# Shaping a nanobody against a plasmid maintenance killer protein

A leucine on one helix of the target lies at the heart of this binding site, touched by several side chains of the starting nanobody. The target is the plasmid maintenance system killer protein from Oscillatoriales, or possibly one domain of it. All structures and binding changes here are computed, and none is measured.

Target sequence: MALIDNQGIIRQAARNLPDSLRFRFLEALAELETPECFAKKQFPKTNLRRVKGLSPAIYTANIDHRGSWQIHLQYHEGNLFLKRLIIGSQTGEKPESIDLISNLNEF

Starting nanobody: QVQLVESGGGLVQAGGSLRLSCAASGSSISLYAMGWYRQAPGKQRELVAAITRTGFTEYADSVKGRFTLSRDNAKNTVYLQMNSLKPEDTAVYYCNVLVRPKYWGQGTQVTVSS

Computed backbone of the complex, before any changes:
């Protein structure tokens, strides 16, 4: 499995993230590319989880501790794609919690 | 698990340069995002440079433009080129994985005189 950026999300983050979050962004990418995290289904920094109700499936990963900045991801043909950088706090409805670590078997 | 040995530190005058090495064994560093950390006396260990498996890098503001992190997966080694050194860079430098760093080597001392 690879982490792939076809849409310039890394460059977009470099331009738009607050300077204080640049290491957090790199740590999030590091977690999302680390096979041990997928094997153990443990994502303590990003809280990788599926966004409920979307087709095709979208996953989200926190950049900062509070999740004010998130990365949306798509899983396709054994690879994880950076799809969108999400800015600002979510407006009260969060993606459903993914007590579905079993659903991470798709990766 | 990966074992890491830092080297290349020393005493250098302000404005000088040093190149630190981090030799890994027990596992391939190609599997890990890697970082350089430093700890000055009485301070907390801080991440100063990091590189993902795919080569994306970031640096602390205090070292950006002066330090360059690189990796050589074939030699199982990570490097930190430190240019334009300042007394404030004086610290013990450590390398480690970025995700769940559990074990720390002895580090390598860098001392920058004014």
């Amino acid at each position: 499995m690879a982490l792939i950026d076809n849409q310039g999300i890394i460059r977009q983050a470099a331009r738009n993230l607050p300077d204080s979050l640049r290491f957090r962004f790199l740590e999030a990418l590091a977690e999302l590319e680390t096979p041990e995290c997928f094997a153990k289904k443990q994502f303590p920094k990003t809280n990788l989880r599926r966004v409920k109700g979307l087709s095709p499936a979208i996953y989200t990963a926190n950049i900062d501790h509070r999740g004010s900045w998130q990365i949306h991801l798509q899983y396709h043909e054994g690879n994880l794609f950076l799809k969108r950088l999400i800015i600002g706090s979510q407006t009260g409805e969060k993606p459903e919690s993914i007590d579905l670590i079993s659903n991470l078997n798709e990766f | 698990q990966v074992q890491l040995v830092e080297s290349g530190g020393g005493l250098v005058q302000a404005g000088g340069s040093l190149r630190l090495s981090c030799a890994a064994s027990g596992s391939s560093i190609s599997l890990y995002a890697m970082g350089w950390y430093r700890q000055a006396p009485g301070k907390q260990r801080e991440l100063v440079a990091a590189i993902t498996r795919t080569g994306f890098t970031e640096y602390a503001d205090s070292v950006k433009g002066r330090f360059t992190l690189s990796r050589d997966n074939a030699k199982n080694t990570v490097y930190l080129q430190m240019n334009s050194l300042k007394p404030e860079d004086t610290a013990v430098y450590y390398c480690n994985v970025l995700v769940r760093p559990k074990y720390w080597g002895q580090g390598t001392q860098v001392t920058v005189s004014s």

Numbering runs sequentially along each chain, not by an antibody scheme. The central leucine is the target's Leu26. Every replacement is in the binder: positions 29–33 lie in its CDR1 loop, 50–59 in CDR2 and 98–103 in CDR3. Each mutant is compared with the parent sequence, meaning the best design so far.

## Tyrosine in place of Ala50, isoleucine of Thr57, glutamine of Glu58, threonine of Arg100

Is this mutant predicted to bind more tightly or more loosely than the parent sequence? Far more loosely, so it is dropped. No reliable pose emerges. In the parent, Ala50 rests on target Leu26 and Glu58 forms a salt bridge with target Arg22, while the other two barely reach the target. Crowding and a lost charge pair are both plausible causes.

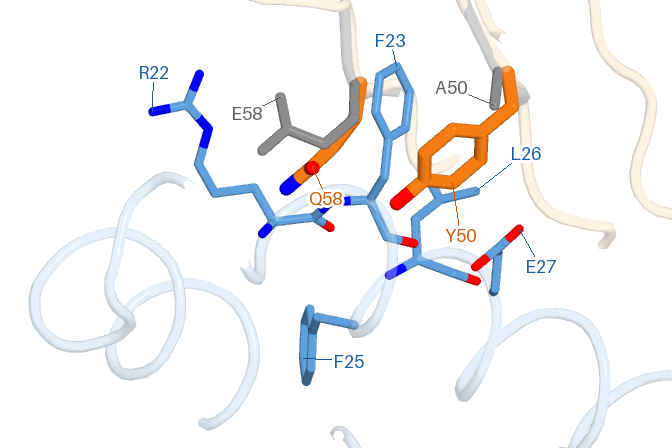
Tyr50 and Gln58 laid onto the parent's pose near target Arg22, Phe23 and Leu26, with old side chains gray, new ones orange and target residues blue. These views use one predicted model apiece and draw its polar contacts as dashes; the description keeps to bonds found in a majority of the models.

## Isoleucine in place of both Thr54 and Thr57

Will these replacements let the binder engage the target more strongly? Yes, the model predicts so, and both are carried forward. Position 54 goes from grazing target Glu33 to making a backbone hydrogen bond with it, while 57 still only brushes target Leu26. Binder Arg100 gains a salt bridge with target Glu36, though it also nears the like-charged Lys40. The new bond uses the backbone, so isoleucine may help by settling the loop.

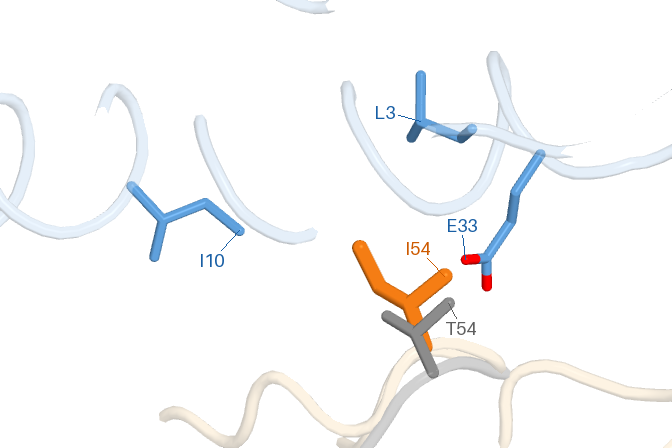
Isoleucine in place of Thr54, with target Leu3, Ile10 and Glu33.

## Lysine in place of Tyr59, threonine of Val99

Does this pair improve predicted binding? No, it makes binding worse, and the parent stays. Val99 lies against target Ala30 and Thr34, whereas threonine hydrogen-bonds to Thr34 and the backbone of Ala30. Position 59 skims target Phe23 either way. The new bonds may not repay the cost of burying a hydroxyl, though the lysine could also be responsible.

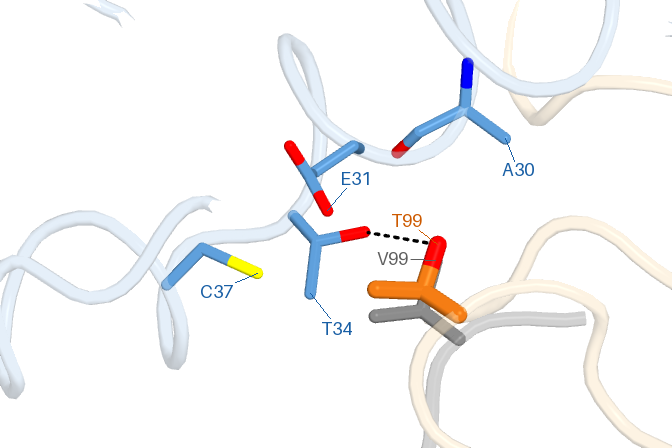
Threonine in place of Val99, with target Ala30 and Thr34.

## Valine in place of Ile29, threonine of Ala33 and Ile57, proline of Val99

Should we expect a tighter or a looser complex? A much looser one, so the mutant is set aside. Binder Thr33 keeps its hold on target Ala30 and adds a hydrogen bond to target Glu33. Pro99 trades target Thr34 for Glu31 and Lys45, while positions 29 and 57 contribute little. Binder Arg100 loses its bonds to target Glu36 and Gln42, suggesting that CDR3 has shifted.

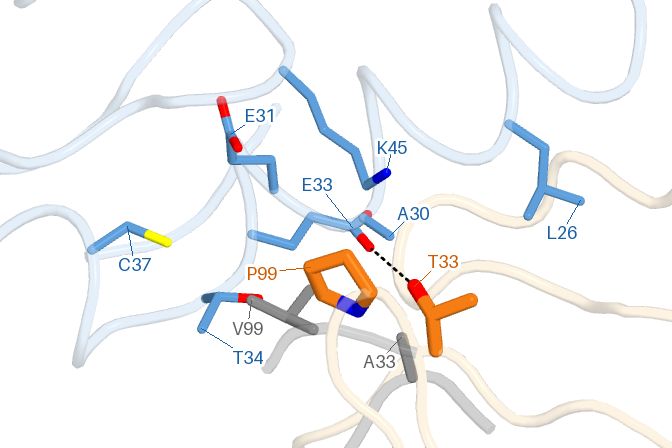
Pro99 and Thr33 of the binder, with target Ala30, Glu33 and Lys45.

## Tyrosine in place of Ile54, methionine of Tyr59

Will this mutant hold the target more strongly? No, it is predicted to hold less strongly and is not kept. Tyr54 leans on target Glu33, but the backbone hydrogen bond is gone. Met59 only grazes target Arg22 and Phe23. The ring may be too bulky for the loop to keep its position.

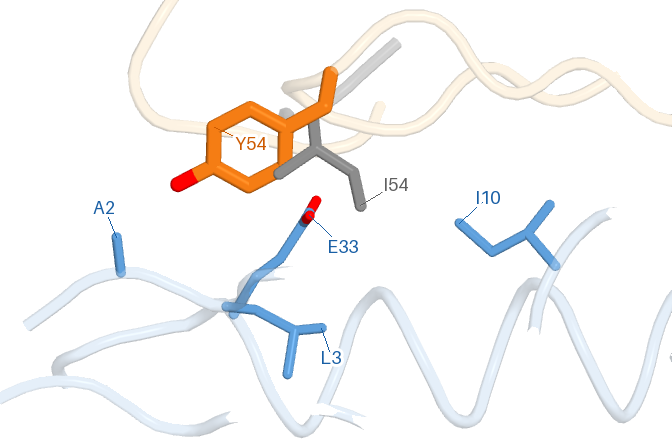
Tyrosine in place of Ile54, with target Leu3, Ile10 and Glu33.

## Proline in place of Arg100, lysine of Pro101

Do these replacements improve binding? Yes, in the prediction, and both enter the parent sequence. Arg100 has a salt bridge with target Glu36 and a hydrogen bond to Gln42, but sits close to the target's positive Lys40. Pro100 simply nestles against Glu36, and position 101 has no lasting contact before or after. Relief of repulsion or a better loop shape may outweigh the lost bonds.

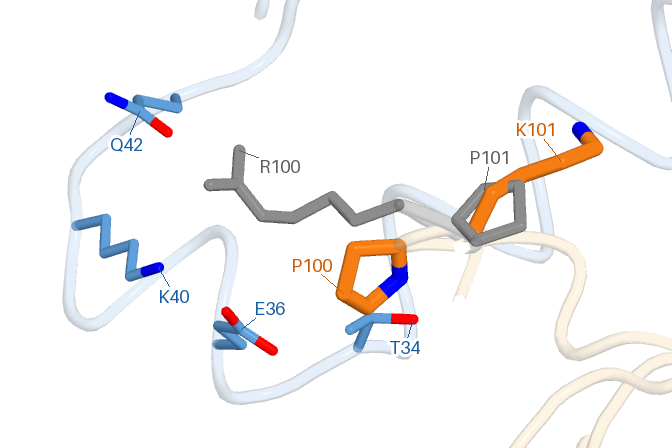
Pro100 and Lys101, with target Glu36, Lys40 and Gln42.

## Asparagine in place of Ala33 and Tyr59, lysine of Thr52, leucine of Ile57

Is the computed binding tighter or looser? Far looser, and the parent stands. The model cannot place this mutant with confidence. In the parent, Ala33 meets target Ala30 and Thr52 meets target Leu26, while 57 and 59 are peripheral. Larger polar side chains probably suit those two close, nonpolar contacts poorly.

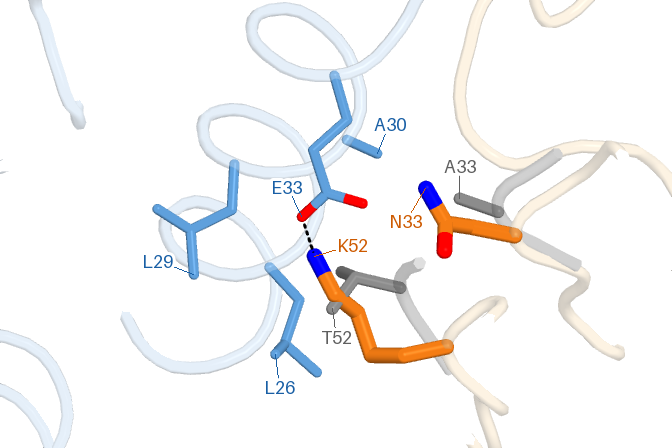
Binder Lys52 and Asn33, with target Leu26, Leu29 and Ala30.

## Valine in place of Ala33 and Ile51, serine of Phe56, glycine of Pro100

Will these four strengthen the interaction? No, it is predicted to be much weaker, and they are discarded. The binder docks differently: its Val33 moves from target Ala30 to Ile10, Gly100 leaves target Glu36 for hydrogen bonds with Leu3 and Glu33, and Val51 makes no lasting contact. Phe56 covers target Ile10, Phe25, Leu26 and Leu29, but serine holds none of them. Losing that hydrophobic anchor is a likely contributor.

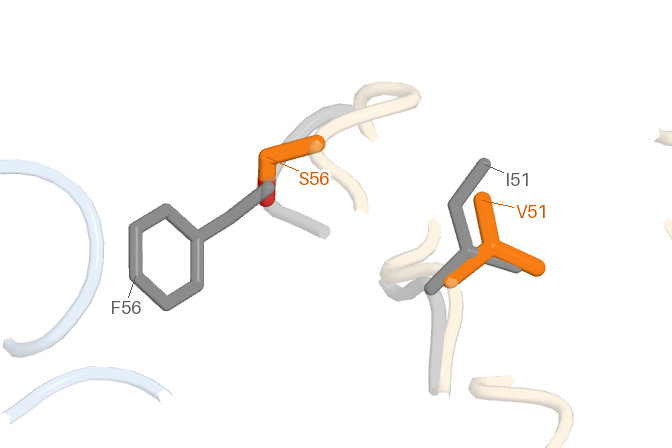
Serine in place of Phe56 and valine in place of Ile51, with the old binder laid onto the new pose and no target residue near enough to draw.

## Alanine in place of Ile51, lysine of Thr52, methionine of Ile57, glutamate of Lys102

Does this set improve predicted binding? No, it makes it far worse, and nothing is kept. There is no dependable pose. Of the original residues, only Thr52 sits firmly on the target, at Leu26. Lys52 has now appeared in two mutants without a clear pose, which makes it a suspect, although Glu102 could also repel target Glu36.

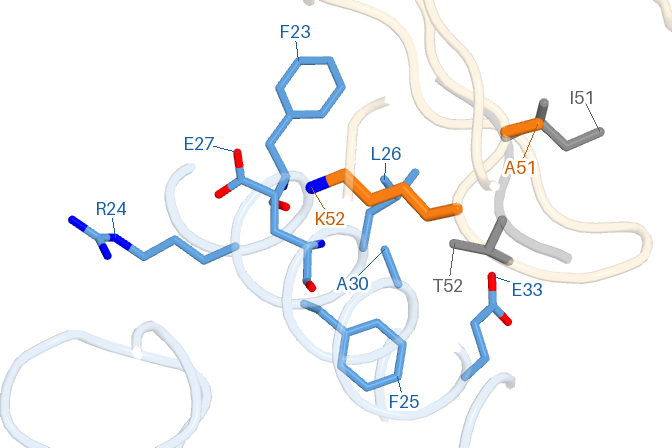
Lys52 and Ala51 laid onto the parent's pose, with target Phe23, Leu26 and Ala30.

## Tyrosine in place of Thr52, valine of Phe56

Does the model expect a firmer or a looser grip? A far looser one, so the parent remains. Tyr52 spreads from target Leu26 onto Ala30 and Glu33, but Val56 retains only Ile10 of phenylalanine's four partners. Binder Ala50 and Glu58 also lose packing. A ring at 52 apparently cannot stand in for the one at 56.

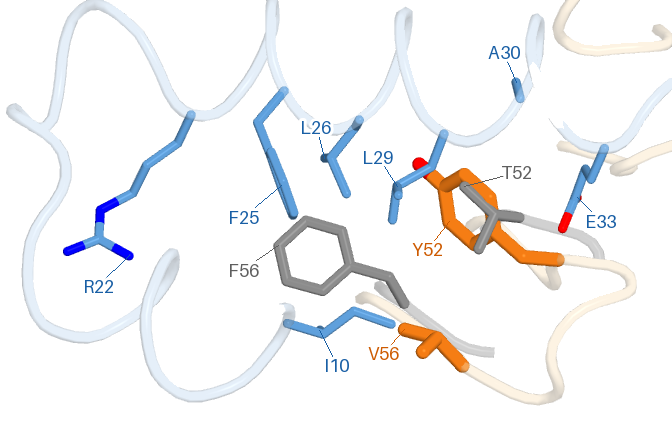
Tyr52 and Val56, with target Ile10, Phe25, Leu26 and Leu29.

## Serine in place of Thr52, asparagine of Arg53, phenylalanine of Ile54 and Glu58

Will this CDR2 engage the target more strongly? No, much less strongly in the model, and it is dropped. Ser52 slips off target Leu26, and positions 53 and 54 lose all their hydrogen bonds to target Glu33. Ile54 in the parent also contacts target Leu3, Ile4 and Ile10, of which phenylalanine loses Ile4. Phe58 still lies on target Arg22 and Phe23. The broken bonds to Glu33 probably account for part of the loss.

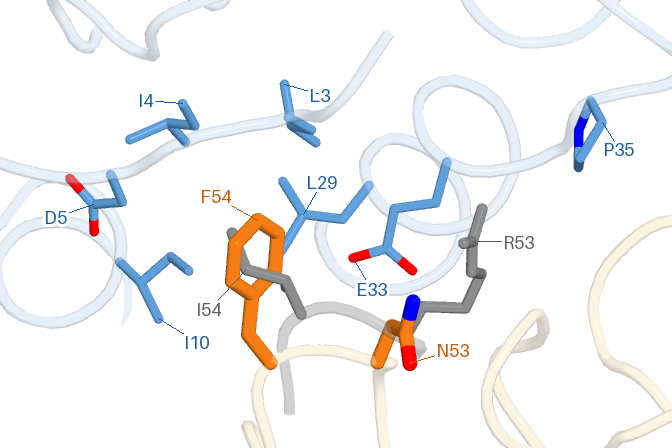
Phe54 and Asn53, with target Leu3, Ile4, Ile10 and Glu33.

## Alanine in place of Ile57, arginine of Leu98

Do these replacements help binding? No, the prediction is far worse, and neither is retained. Arg98 gives up leucine's contact with target Ala30 for a salt bridge with Glu27, and binder Ala60 parts from target Phe23. Position 57 remains marginal. Nonpolar packing at 98 seems to be worth more than the charge pair.

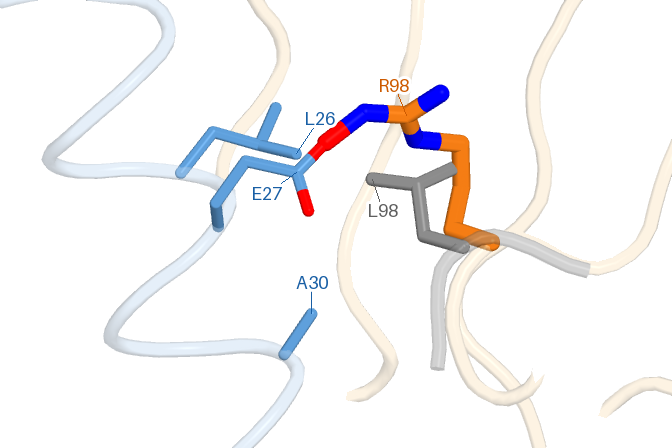
Arginine in place of Leu98, with target Leu26, Glu27 and Ala30.

## Arginine in place of Ile51, leucine of Ile57, isoleucine of Leu98, alanine of Val99

Is this mutant predicted to bind more tightly or more loosely? More tightly, and it becomes the parent sequence. Ile98 reaches target Leu26 and Glu27 as well as Ala30, while Ala99 keeps Ala30 and Glu31 but releases Thr34. Binder Pro100 adds target Cys37 and Gln42, and binder Tyr103 hydrogen-bonds to target Glu36. Positions 51 and 57 hardly participate, so a better-seated CDR3 is the likeliest explanation, though no replacement is tested alone.

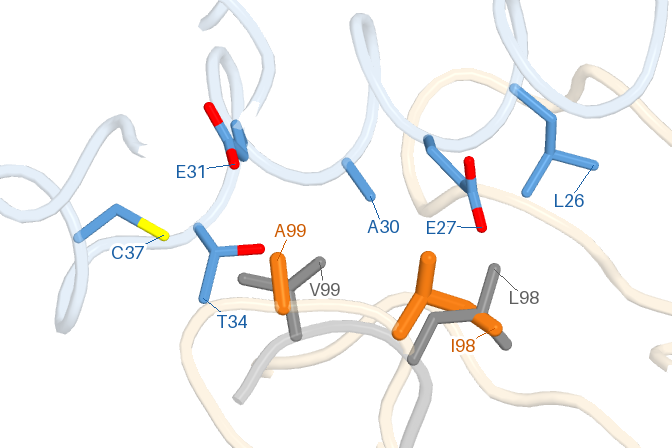
Ala99 and Ile98, with target Leu26, Glu27, Ala30 and Glu31.

## Phenylalanine in place of both Arg51 and Tyr59

Will these rings give stronger binding? No, it is predicted to be about as strong, and the parent stays. Before and after, position 51 only brushes target Leu26 and position 59 target Phe23. Such slight contact fits the lack of effect.

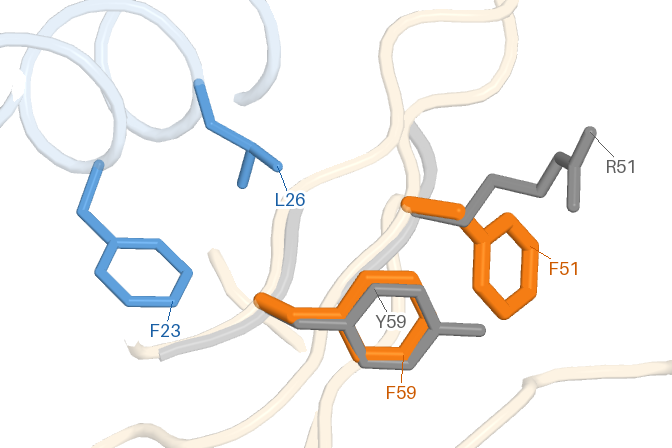
Phe51 and Phe59, with target Phe23 and Leu26.

## Valine in place of Ala50, leucine of Thr52, tryptophan of Arg53, methionine of Ile54

Does this combination improve computed binding? No, it makes it much worse and is set aside. Positions 50 and 52 both lose their packing on target Leu26. Trp53 loses a hydrogen bond to the backbone of target Glu33, and Met54 loses target Ile4. Binder Phe56 leaves target Phe25 and Leu29. Despite a new salt bridge from binder Asp61 to target Arg22, the added bulk appears to unseat CDR2.

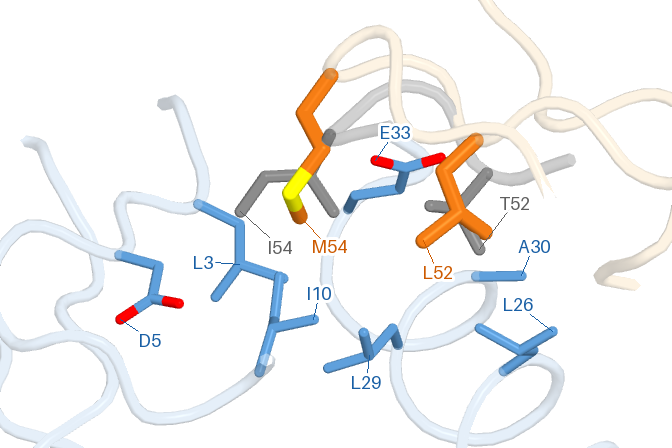
Met54 and Leu52, with target Leu3, Ile10, Leu26 and Leu29.

## Lysine in place of Arg53, methionine of Phe56

Is the expected binding tighter or looser? Neither; it is about the same, and the parent is retained. Lys53 preserves arginine's hydrogen bonds with target Glu33, and Met56 covers the same four hydrophobic residues as phenylalanine. Position 56 therefore seems to need nonpolar reach more than an aromatic ring.

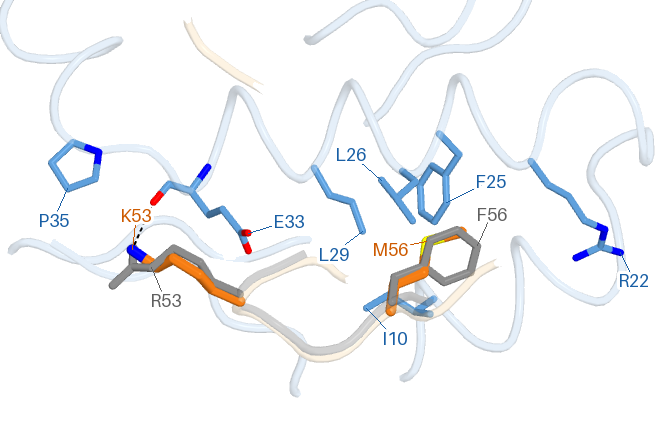
Met56 and Lys53, with target Ile10, Phe25, Leu26, Leu29 and Glu33.

## Isoleucine in place of Arg51, tyrosine of Ile98

Will this mutant engage the target more strongly? No, far less strongly by prediction, so it is dropped. Position 51 stays marginal, and Tyr98 meets the same target residues as isoleucine: Leu26, Glu27 and Ala30. However, binder Ala99 loses target Ala30, and binder Tyr32 loses target Thr34 and Glu36. The larger ring may push its neighbors away.

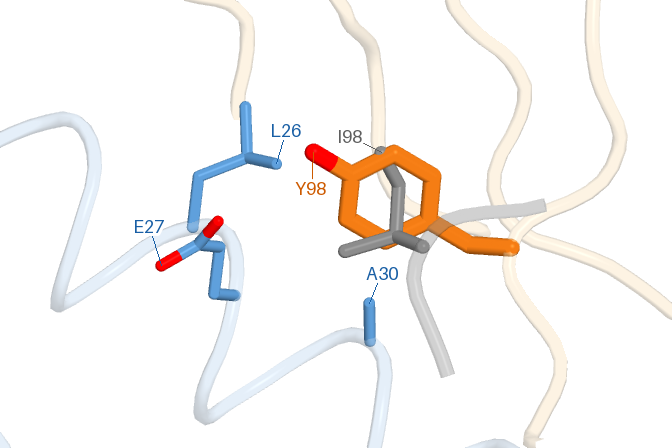
Tyrosine in place of Ile98, with target Leu26, Glu27 and Ala30.

## Phenylalanine in place of Leu31, leucine of Tyr32, asparagine of Tyr59, aspartate of Pro100

Do these four improve predicted binding? No, they make it far worse, and none is kept. Asp100 exchanges proline's packing for a negative charge beside target Glu36. Leu32 loses tyrosine's hydrogen bond to that glutamate and its contact with target Thr34, while 31 and 59 remain peripheral. Binder Arg53 and Glu58 lose bonds too. Repulsion and the missing tyrosine probably both matter.

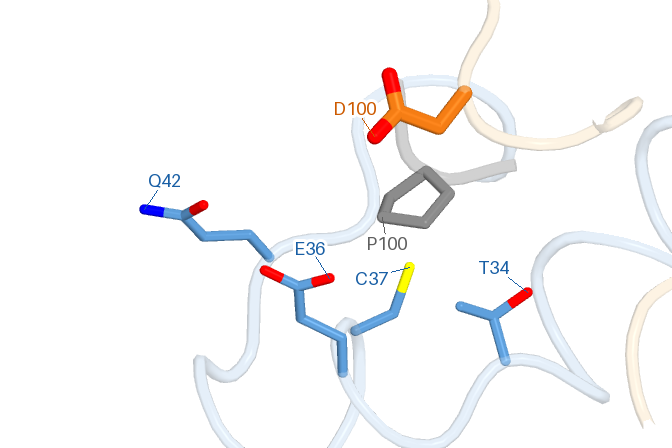
Aspartate in place of Pro100, with target Glu36, Cys37 and Gln42.

## Aspartate in place of Ala33, leucine of Ala50

Does the model favor this mutant or the parent? The parent, by a wide margin, so it stays. No trustworthy pose is found. The two alanines lie against target Ala30 and Leu26, where there is probably little room for a charge or a longer side chain.

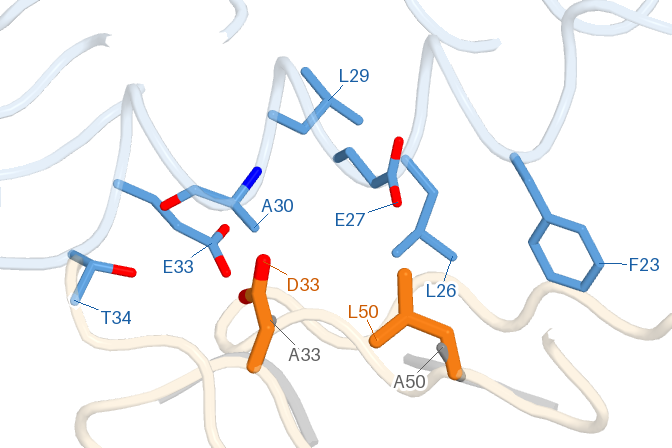
Binder Asp33 and Leu50 laid onto the parent's pose, with target Leu26, Ala30 and Glu33.

## The resulting design and what the target wants

The best design carries Arg51, Ile54, Leu57, Ile98, Ala99, Pro100 and Lys101. It is predicted to bind far better than the starting nanobody, with a confidently modelled interface.

Final sequence: QVQLVESGGGLVQAGGSLRLSCAASGSSISLYAMGWYRQAPGKQRELVAARTRIGFLEYADSVKGRFTLSRDNAKNTVYLQMNSLKPEDTAVYYCNVIAPKKYWGQGTQVTVSS

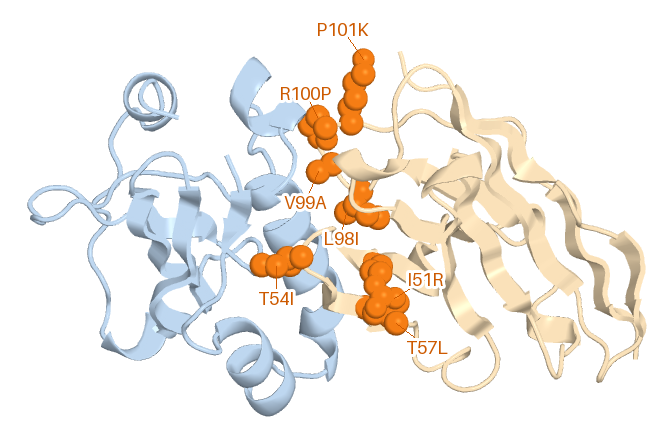
The final complex, with the target pale blue, the binder pale orange and side chains that differ from the start as orange spheres.

Because replacements come in groups, preferences at single positions are inferences. The predictions favor a close, mostly nonpolar fit over target Leu26 and Ala30, using the binder's small Ala33, Ala50, Thr52 and Ala99 together with Ile98. Binder position 56 needs a large hydrophobic side chain, phenylalanine or methionine, to span target Ile10, Phe25, Leu26 and Leu29.

Around that core, the predictions favor arginine or lysine at 53 and isoleucine at 54, both hydrogen-bonded to target Glu33. Binder Glu58 pairs with target Arg22, while binder Tyr32, Pro100 and Tyr103 meet target Glu36. Positions 51 and 57 accept some variety.

The changes to avoid are extra bulk or charge at binder positions 33, 50, 52 and 98, a short side chain at 56, a ring at 54 and an acid at 100. In these models, a new salt bridge or hydrogen bond seldom makes up for disturbed packing.